Fitting an antibody to the protein component of ribonuclease P

How does an antibody grip a surface where charged and nonpolar groups lie side by side? This site on the ribonuclease P protein component mixes lysine, arginine and acidic residues with aromatic and aliphatic ones. Covering nonpolar surface is generally rewarding, but stripping water from a charge is costly unless a polar partner takes its place.

The target sequence is: MKRFPSMKSNEEFQHCYKKGKSYANAYFVMLIVENGLDYSRLGISCSKKVGNSVVRHGISRKLREIFRLHKEIKEGLDIVLVVRQKVAFASYSELEIAYLDLCSRHHILSNGEKF

The starting antibody Fv is: VH: QVQLVQSGAEVKKPGASVKVSCKASGYTFTWAYINWMRQAPGQGLEWMGWIRASSGKTTYADKFQGRVTFTLDTSISTAYMELSRLRSDDTAVYYCAREYFLDPTSLDYWGQGTLVTVSS VL: DVVMTQSPLSLPVTLGQPASISCRSSQSLDDPGWKPDLHWYLQKPGQSPQLLIYLVSNRFSGVPDRFSGSGSGTDFTLKISRVEAEDVGVYYCMQELTGRATFGQGTKLEIK

Predicted complex (target, then binder):
């Protein structure tokens, strides 16, 4: 079974916080750095202030699914999503729109080609 | 341009209810929270809660839980706040303000306010 | 609930002089990789509140650069580098870290 490409260590998160370019909306701050790998990784920062462990794991599952399904993201990036409180109230489609909005503002979406 | 327009001033007796409207324009109504605040004469701002325009999900400040109800009519981009069992200390200006989910801001546009006077 | 405490509550200022308003929260508003959900509003006489500063230090559209915000943890400051007549009104800080907003008591700025 192939593992989800996640960021692993506090040091990697701290590097992204310190060096990453960031944009925000009501649901996320998205921070991005180049990672030197041939694939992109996702880190999720979801504090206990957002909810209990069941709520936080539900949020993480949705965000990982959104990241996994959107192949148009440039590779070689470490992407951190810092989760704001209101994420717990958002639908999956609202989270997806908010995620793609920040990807667009970061210019990390490939322009999709129609075949 | 974003605009929030509230209903006009109201005079009520203790024990009655009041319903204030907030009509939005200039943005996608369902992509926002509508927050409600009040301000008693000579006093500061007090947050009452919010409603998510896409779903009708609400959060109420503890002080108002059980007396306030937020509702929507999305077909006319309008939010409503109803406060029941009014008391003289509910005399205040009531405001709506938006929180748009694609912006990092909060309460960036406010309605003009609605004076509710509760007197015996 | 997070309690927000402003000081001073009354701030008489001479035109052209700087002004500084403090806001303290009852608990830390910090979050990793995220500026605190701490915002500043101005309510001019007879008007609705208007957003000045969001996320501690970002000026909202149309807000003059004489306004600046700073702070972290529990301590936050709004500064006006040179007070002008149109700056008169009541200033509020507001936090929403838990998805539940609370305002400070307000600071009334007046020209003396």
């Amino acid at each position: 079974m192939k593992r989800f490409p996640s960021m692993k260590s506090n040091e990697e998160f701290q590097h992204c916080y310190k060096k990453g370019k960031s944009y925000a909306n009501a649901y996320f701050v998205m921070l991005i750095v180049e990672n030197g790998l041939d694939y992109s990784r996702l880190g999720i920062s979801c504090s206990k202030k957002v909810g209990n462990s069941v709520v936080r794991h539900g949020i993480s599952r949705k965000l990982r699914e959104i990241f996994r399904l959107h192949k148009e993201i440039k590779e070689g990036l470490d992407i951190v999503l810092v989760v704001r409180q209101k994420v717990a109230f958002a639908s999956y489609s609202e989270l997806e729109i908010a995620y793609l909005d920040l990807c667009s503002r970061h210019h990390i979406l490939s322009n999709g080609e129609k075949f | 341009q974003v605009q929030l327009v509230q209903s006009g001033a109201e005079v009520k007796k203790p024990g009655a209810s009041v319903k204030v409207s907030c009509k939005a324009s200039g943005y996608t109504f369902t992509w926002a929270y509508i927050n409600w605040m009040r301000q008693a004469p000579g006093q500061g701002l007090e947050w009452m809660g919010w409603i998510r325009a896409s779903s009708g999900k609400t959060t109420y400040a503890d002080k108002f839980q059980g007396r306030v109800t937020f509702t929507l009519d999305t077909s006319i981009s309008t939010a409503y706040m109803e406060l029941s069992r009014l008391r003289s200390d509910d005399t205040a200006v009531y405001y709506c303000a938006r929180e748009y989910f694609l912006d990092p801001t909060s309460l960036d546009y406010w309605g003009q306010g609605t004076l509710v006077t509760v007197s015996s | 609930d997070v309690v927000m405490t402003q000081s001073p509550l009354s701030l008489p200022v001479t035109l052209g002089q700087p002004a500084s308003i403090s806001c303290r929260s009852s608990q830390s508003l910090d979050d990793p990789g995220w500026k605190p959900d701490l915002h500043w509003y101005l309510q001019k006489p007879g008007q609705s509140p208007q957003l000045l500063i969001y996320l501690v230090s970002n000026r909202f559209s149309g807000v003059p650069d004489r306004f600046s915000g700073s702070g972290s943890g529990t301590d936050f400051t709004l500064k006006i580098s040179r007070v002008e007549a149109e700056d008169v009104g009541v200033y509020y800080c507001m936090q929403e870290l838990t998805g539940r907003a609370t305002f400070g008591q307000g600071t009334k700025l007046e020209i003396k």

Every structure and binding effect here is computed, not measured. Antibody residues carry H: for the heavy chain or L: for the light chain, and target residues have no prefix. Numbering runs sequentially along each chain. Each variant is made from and compared with the current lead, initially the starting Fv.

Is it correct to say that W to Y at position H:50 outperforms the current lead? No, it is predicted to underperform. In CDR-H2, H:W50 lies against K86 and F89. The tyrosine cannot be placed reliably, so we can only infer that its smaller ring covers this pair less well. Tryptophan stays.

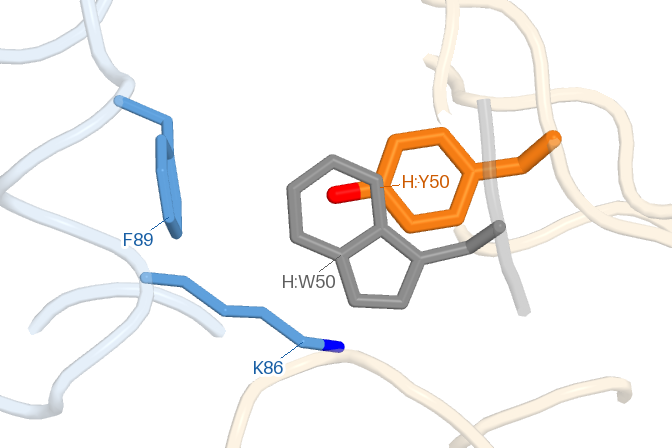
W to Y at position H:50 beside K86 and F89, with the old side chain gray, the new one orange and target residues blue. Here and below, any dashes link polar atoms that lie close in one sampled model; some don't hold up in repeat predictions, and the text doesn't count them.

How would you characterise the effect of E to D at position H:99? Neutral: predicted binding is about the same. This CDR-H3 glutamate rests against K86 and forms a salt bridge with it. Aspartate, one carbon shorter, keeps only the bridge. H:Y33 also loses its hydrogen bond to Y27, and both H:Y33 and H:W50 lose their packing against K86. The charge pair may matter more than the exact fit. With no clear gain, glutamate stays.

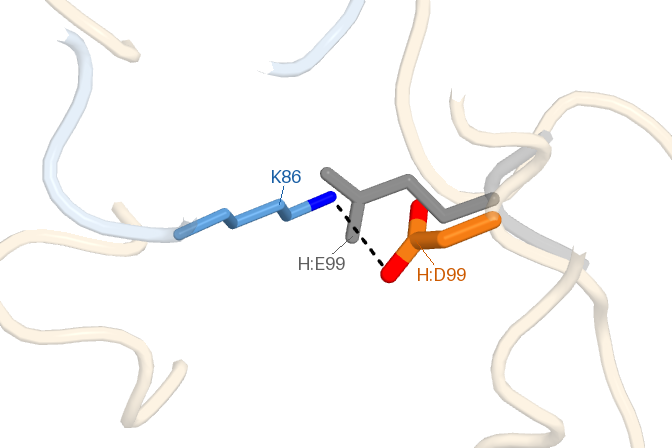
E to D at position H:99, shown with target K86.

Does W to Y at position H:31 leave binding unchanged? No, predicted binding goes up. The CDR-H1 tryptophan has no consistent contact with the target, whereas tyrosine settles against I97. The smaller ring plausibly fits better beside this nonpolar helix residue. H:Y31 is carried forward.

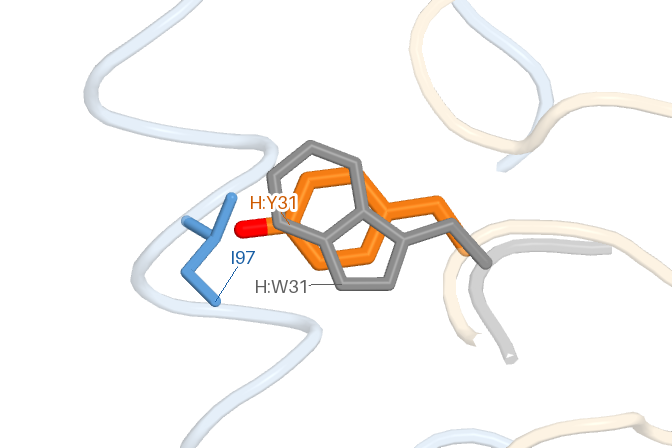
W to Y at position H:31, shown with target I97.

What happens to binding with F to P at position H:101? It is predicted to get far weaker. In CDR-H3, H:F101 nestles against Y27, E94, I97 and A98, while its backbone hydrogen-bonds to that of A26. The proline's placement is uncertain, but it lacks both the aromatic ring and a backbone NH, and it restricts the loop's shape. Any of these could contribute. Phenylalanine stays.

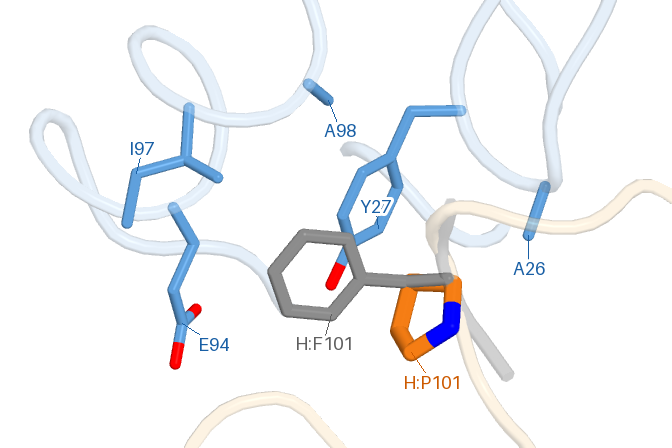
F to P at position H:101, shown with target A26, Y27, E94, I97 and A98.

Would F to L at position H:101 give a stronger or weaker binder? Far weaker, by prediction. Leucine preserves the backbone bond to A26 and still meets Y27 and A98, but no longer reaches E94 or I97. Elsewhere, H:L102 loses A98 and L:W34 gains F28. Hydrophobic character and the backbone bond seem insufficient without the broad ring, and the mutation is dropped.

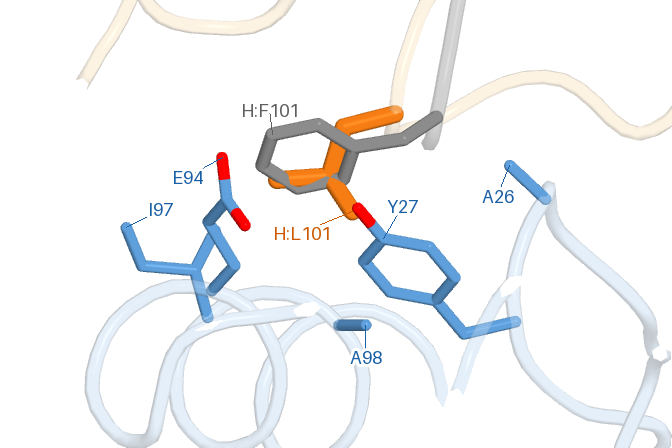
F to L at position H:101, shown with target A26, Y27, E94, I97 and A98.

Could you say whether L to Y at position H:102 makes a weaker binder? Yes, it is predicted to make a much weaker one. In the current lead, this CDR-H3 leucine touches A98 and D101, and its backbone hydrogen-bonds to R105. Tyrosine may be too bulky against this helix, though without a dependable structure that remains conjecture. Leucine stays.

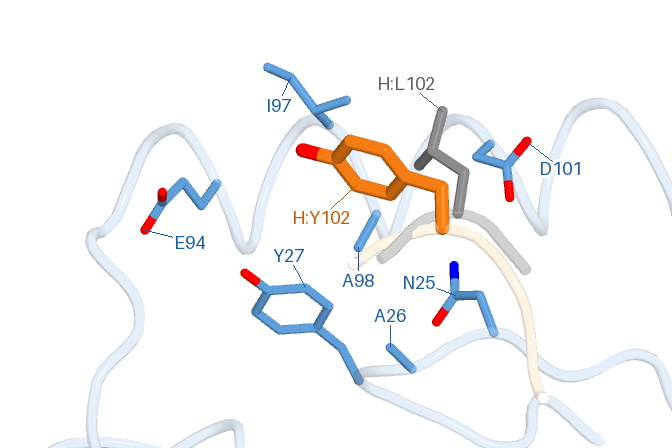
L to Y at position H:102, shown with target residues including Y27, I97, A98 and D101.

Is it fair to say that W to L at position L:34 outperforms the current lead? Yes, it is predicted to bind better. In the current lead, this CDR-L1 tryptophan contacts A24 and V29. Leucine gives up A24 and sits against V29, V82 and R84. H:Y33 also gains contact with F89 and L:L55 with R84, while L:L97 loses K49. A compact, branched side chain seems to suit the valines on the target's strands and may let other loops settle closer. L:L34 is carried forward.

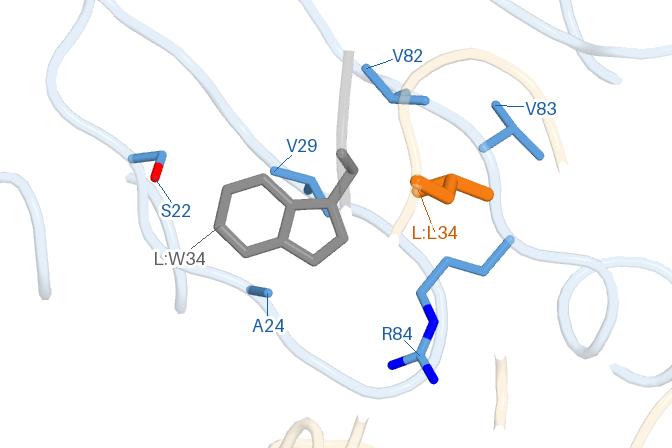
W to L at position L:34, shown with target residues including A24, V29, V82 and R84.

How would you describe the effect of D to E at position L:31? Unfavourable: computed binding suffers. The CDR-L1 aspartate hydrogen-bonds to S47 and lies against K49. Glutamate loses that bond and only grazes K49. Since the charge is the same, the extra carbon probably puts the carboxylate out of register with this target loop. Aspartate stays.

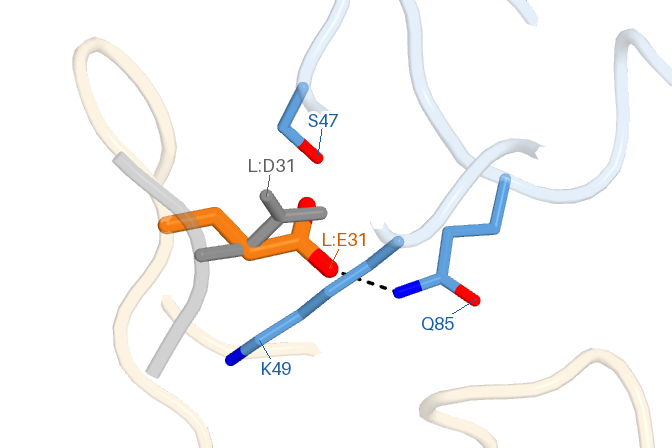
D to E at position L:31, shown with target S47, K49 and Q85.

Is binding unchanged by P to I at position H:104? No, predicted binding goes down. The CDR-H3 proline touches A24 and N25, and isoleucine keeps both while adding R84. H:R52 gains packing against E94 and L:L97 against Q85, but L:L55 loses R84. These contacts do not readily explain the decline; perhaps proline's rigidity holds the loop in a useful shape. Proline stays.

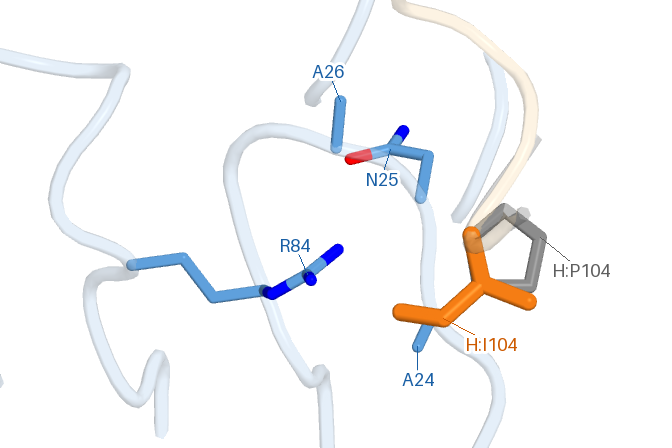
P to I at position H:104, shown with target A24, N25, A26 and R84.

What happens if we go with Y to K at position H:33? Modelled binding gets weaker. The CDR-H1 tyrosine hydrogen-bonds to Y27 and leans on K86 and F89, whereas lysine finds no lasting partner. H:W50 also loses F89. New hydrogen bonds from H:R52 to Y27 and the A88 backbone, and contact between H:K57 and F89, apparently fail to compensate. Losing the ring and placing a positive charge near K86 are both likely costs. Tyrosine stays.

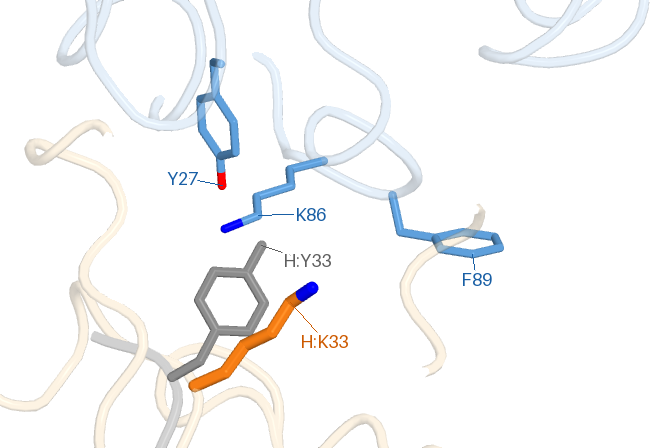
Y to K at position H:33, shown with target Y27, K86 and F89.

With L to F at position L:55, would you call the result a stronger or weaker binder? Weaker, according to the prediction. Either side chain at this CDR-L2 position rests against R84. With phenylalanine, however, H:P104 loses N25 and the L:T98 backbone loses its hydrogen bond to Q85. The larger ring may nudge neighbouring loops out of place. Leucine stays.

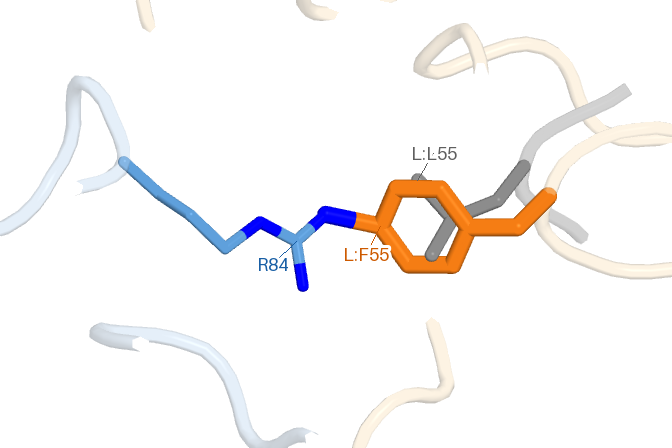
L to F at position L:55, shown with target R84.

Might L to D at position L:34 make a weaker binder? Yes, the variant is predicted to be weaker. Aspartate still touches V29 and R84 and adds a salt bridge to R84, but loses V82. The bridge probably cannot repay the cost of putting a charge beside the valines. Together with the tryptophan comparison, this suggests a preference for a medium-sized nonpolar side chain. Leucine stays.

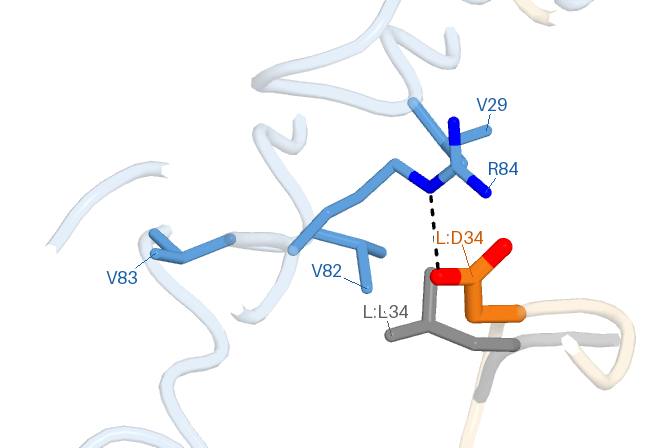
L to D at position L:34, shown with target V29, V82, V83 and R84.

Can we say that L to F at position L:29 outperforms the current lead? No, predicted performance is on par. Both side chains merely brush K49, so this CDR-L1 position seems peripheral. The L:D30 backbone loses a hydrogen bond to K49 without evident cost. The current lead is kept.

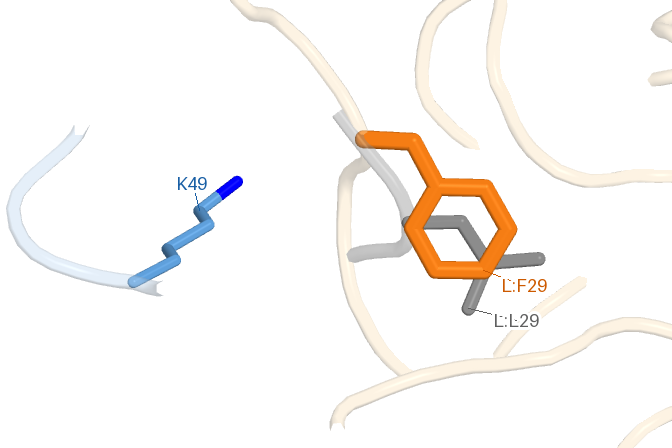
L to F at position L:29, shown with target K49.

How would you characterise the effect of T to K at position L:98? Favourable: predicted binding improves. At this CDR-L3 position, threonine and lysine both hydrogen-bond to Q85 through their backbone, so the contacts leave the gain unexplained. L:K98 is carried forward.

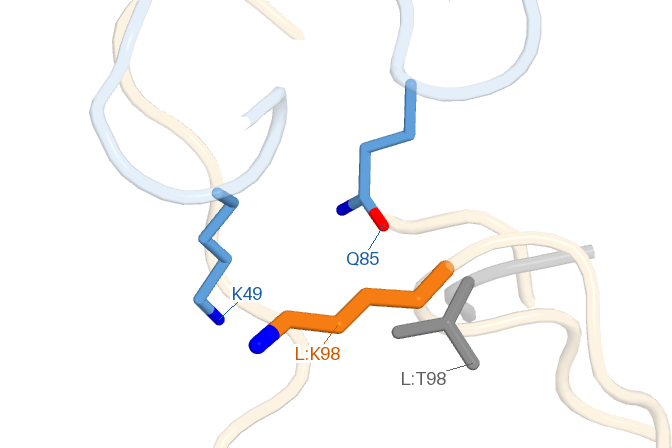
T to K at position L:98, shown with target K49 and Q85.

The best design of the series combines H:Y31, L:L34 and L:K98 and is predicted to bind far better than the start, with a confidently modelled interface. Its sequence is: VH: QVQLVQSGAEVKKPGASVKVSCKASGYTFTYAYINWMRQAPGQGLEWMGWIRASSGKTTYADKFQGRVTFTLDTSISTAYMELSRLRSDDTAVYYCAREYFLDPTSLDYWGQGTLVTVSS VL: DVVMTQSPLSLPVTLGQPASISCRSSQSLDDPGLKPDLHWYLQKPGQSPQLLIYLVSNRFSGVPDRFSGSGSGTDFTLKISRVEAEDVGVYYCMQELKGRATFGQGTKLEIK

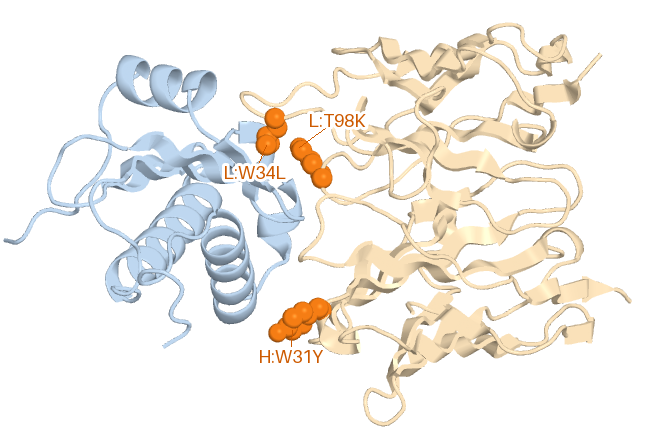
The whole final complex, with the target pale blue, the antibody pale orange and side chains that differ from the start as orange spheres.

What, then, does this target want? The predictions most strongly favour keeping phenylalanine at H:101, against Y27 and the helix bearing E94, I97 and A98, with leucine beside it at H:102. They favour tyrosine at H:31 against I97, tyrosine at H:33 and tryptophan at H:50 around K86 and F89, and either acidic residue at H:99 to pair with K86. On the light chain they prefer leucine at L:34 for V29 and V82, leucine at L:55 for R84, a short acid at L:31 for S47 and, for unclear reasons, lysine at L:98. Salt bridges from H:R52 to E94 and L:D37 to R84 also feature in the model, though no variant tests them.

The predictions argue against removing the rings at H:101 and H:33, shrinking H:50, enlarging H:102, L:31 or L:55, trading proline for isoleucine at H:104, and placing an acid at L:34. An extra contact or salt bridge does not by itself mean better predicted binding.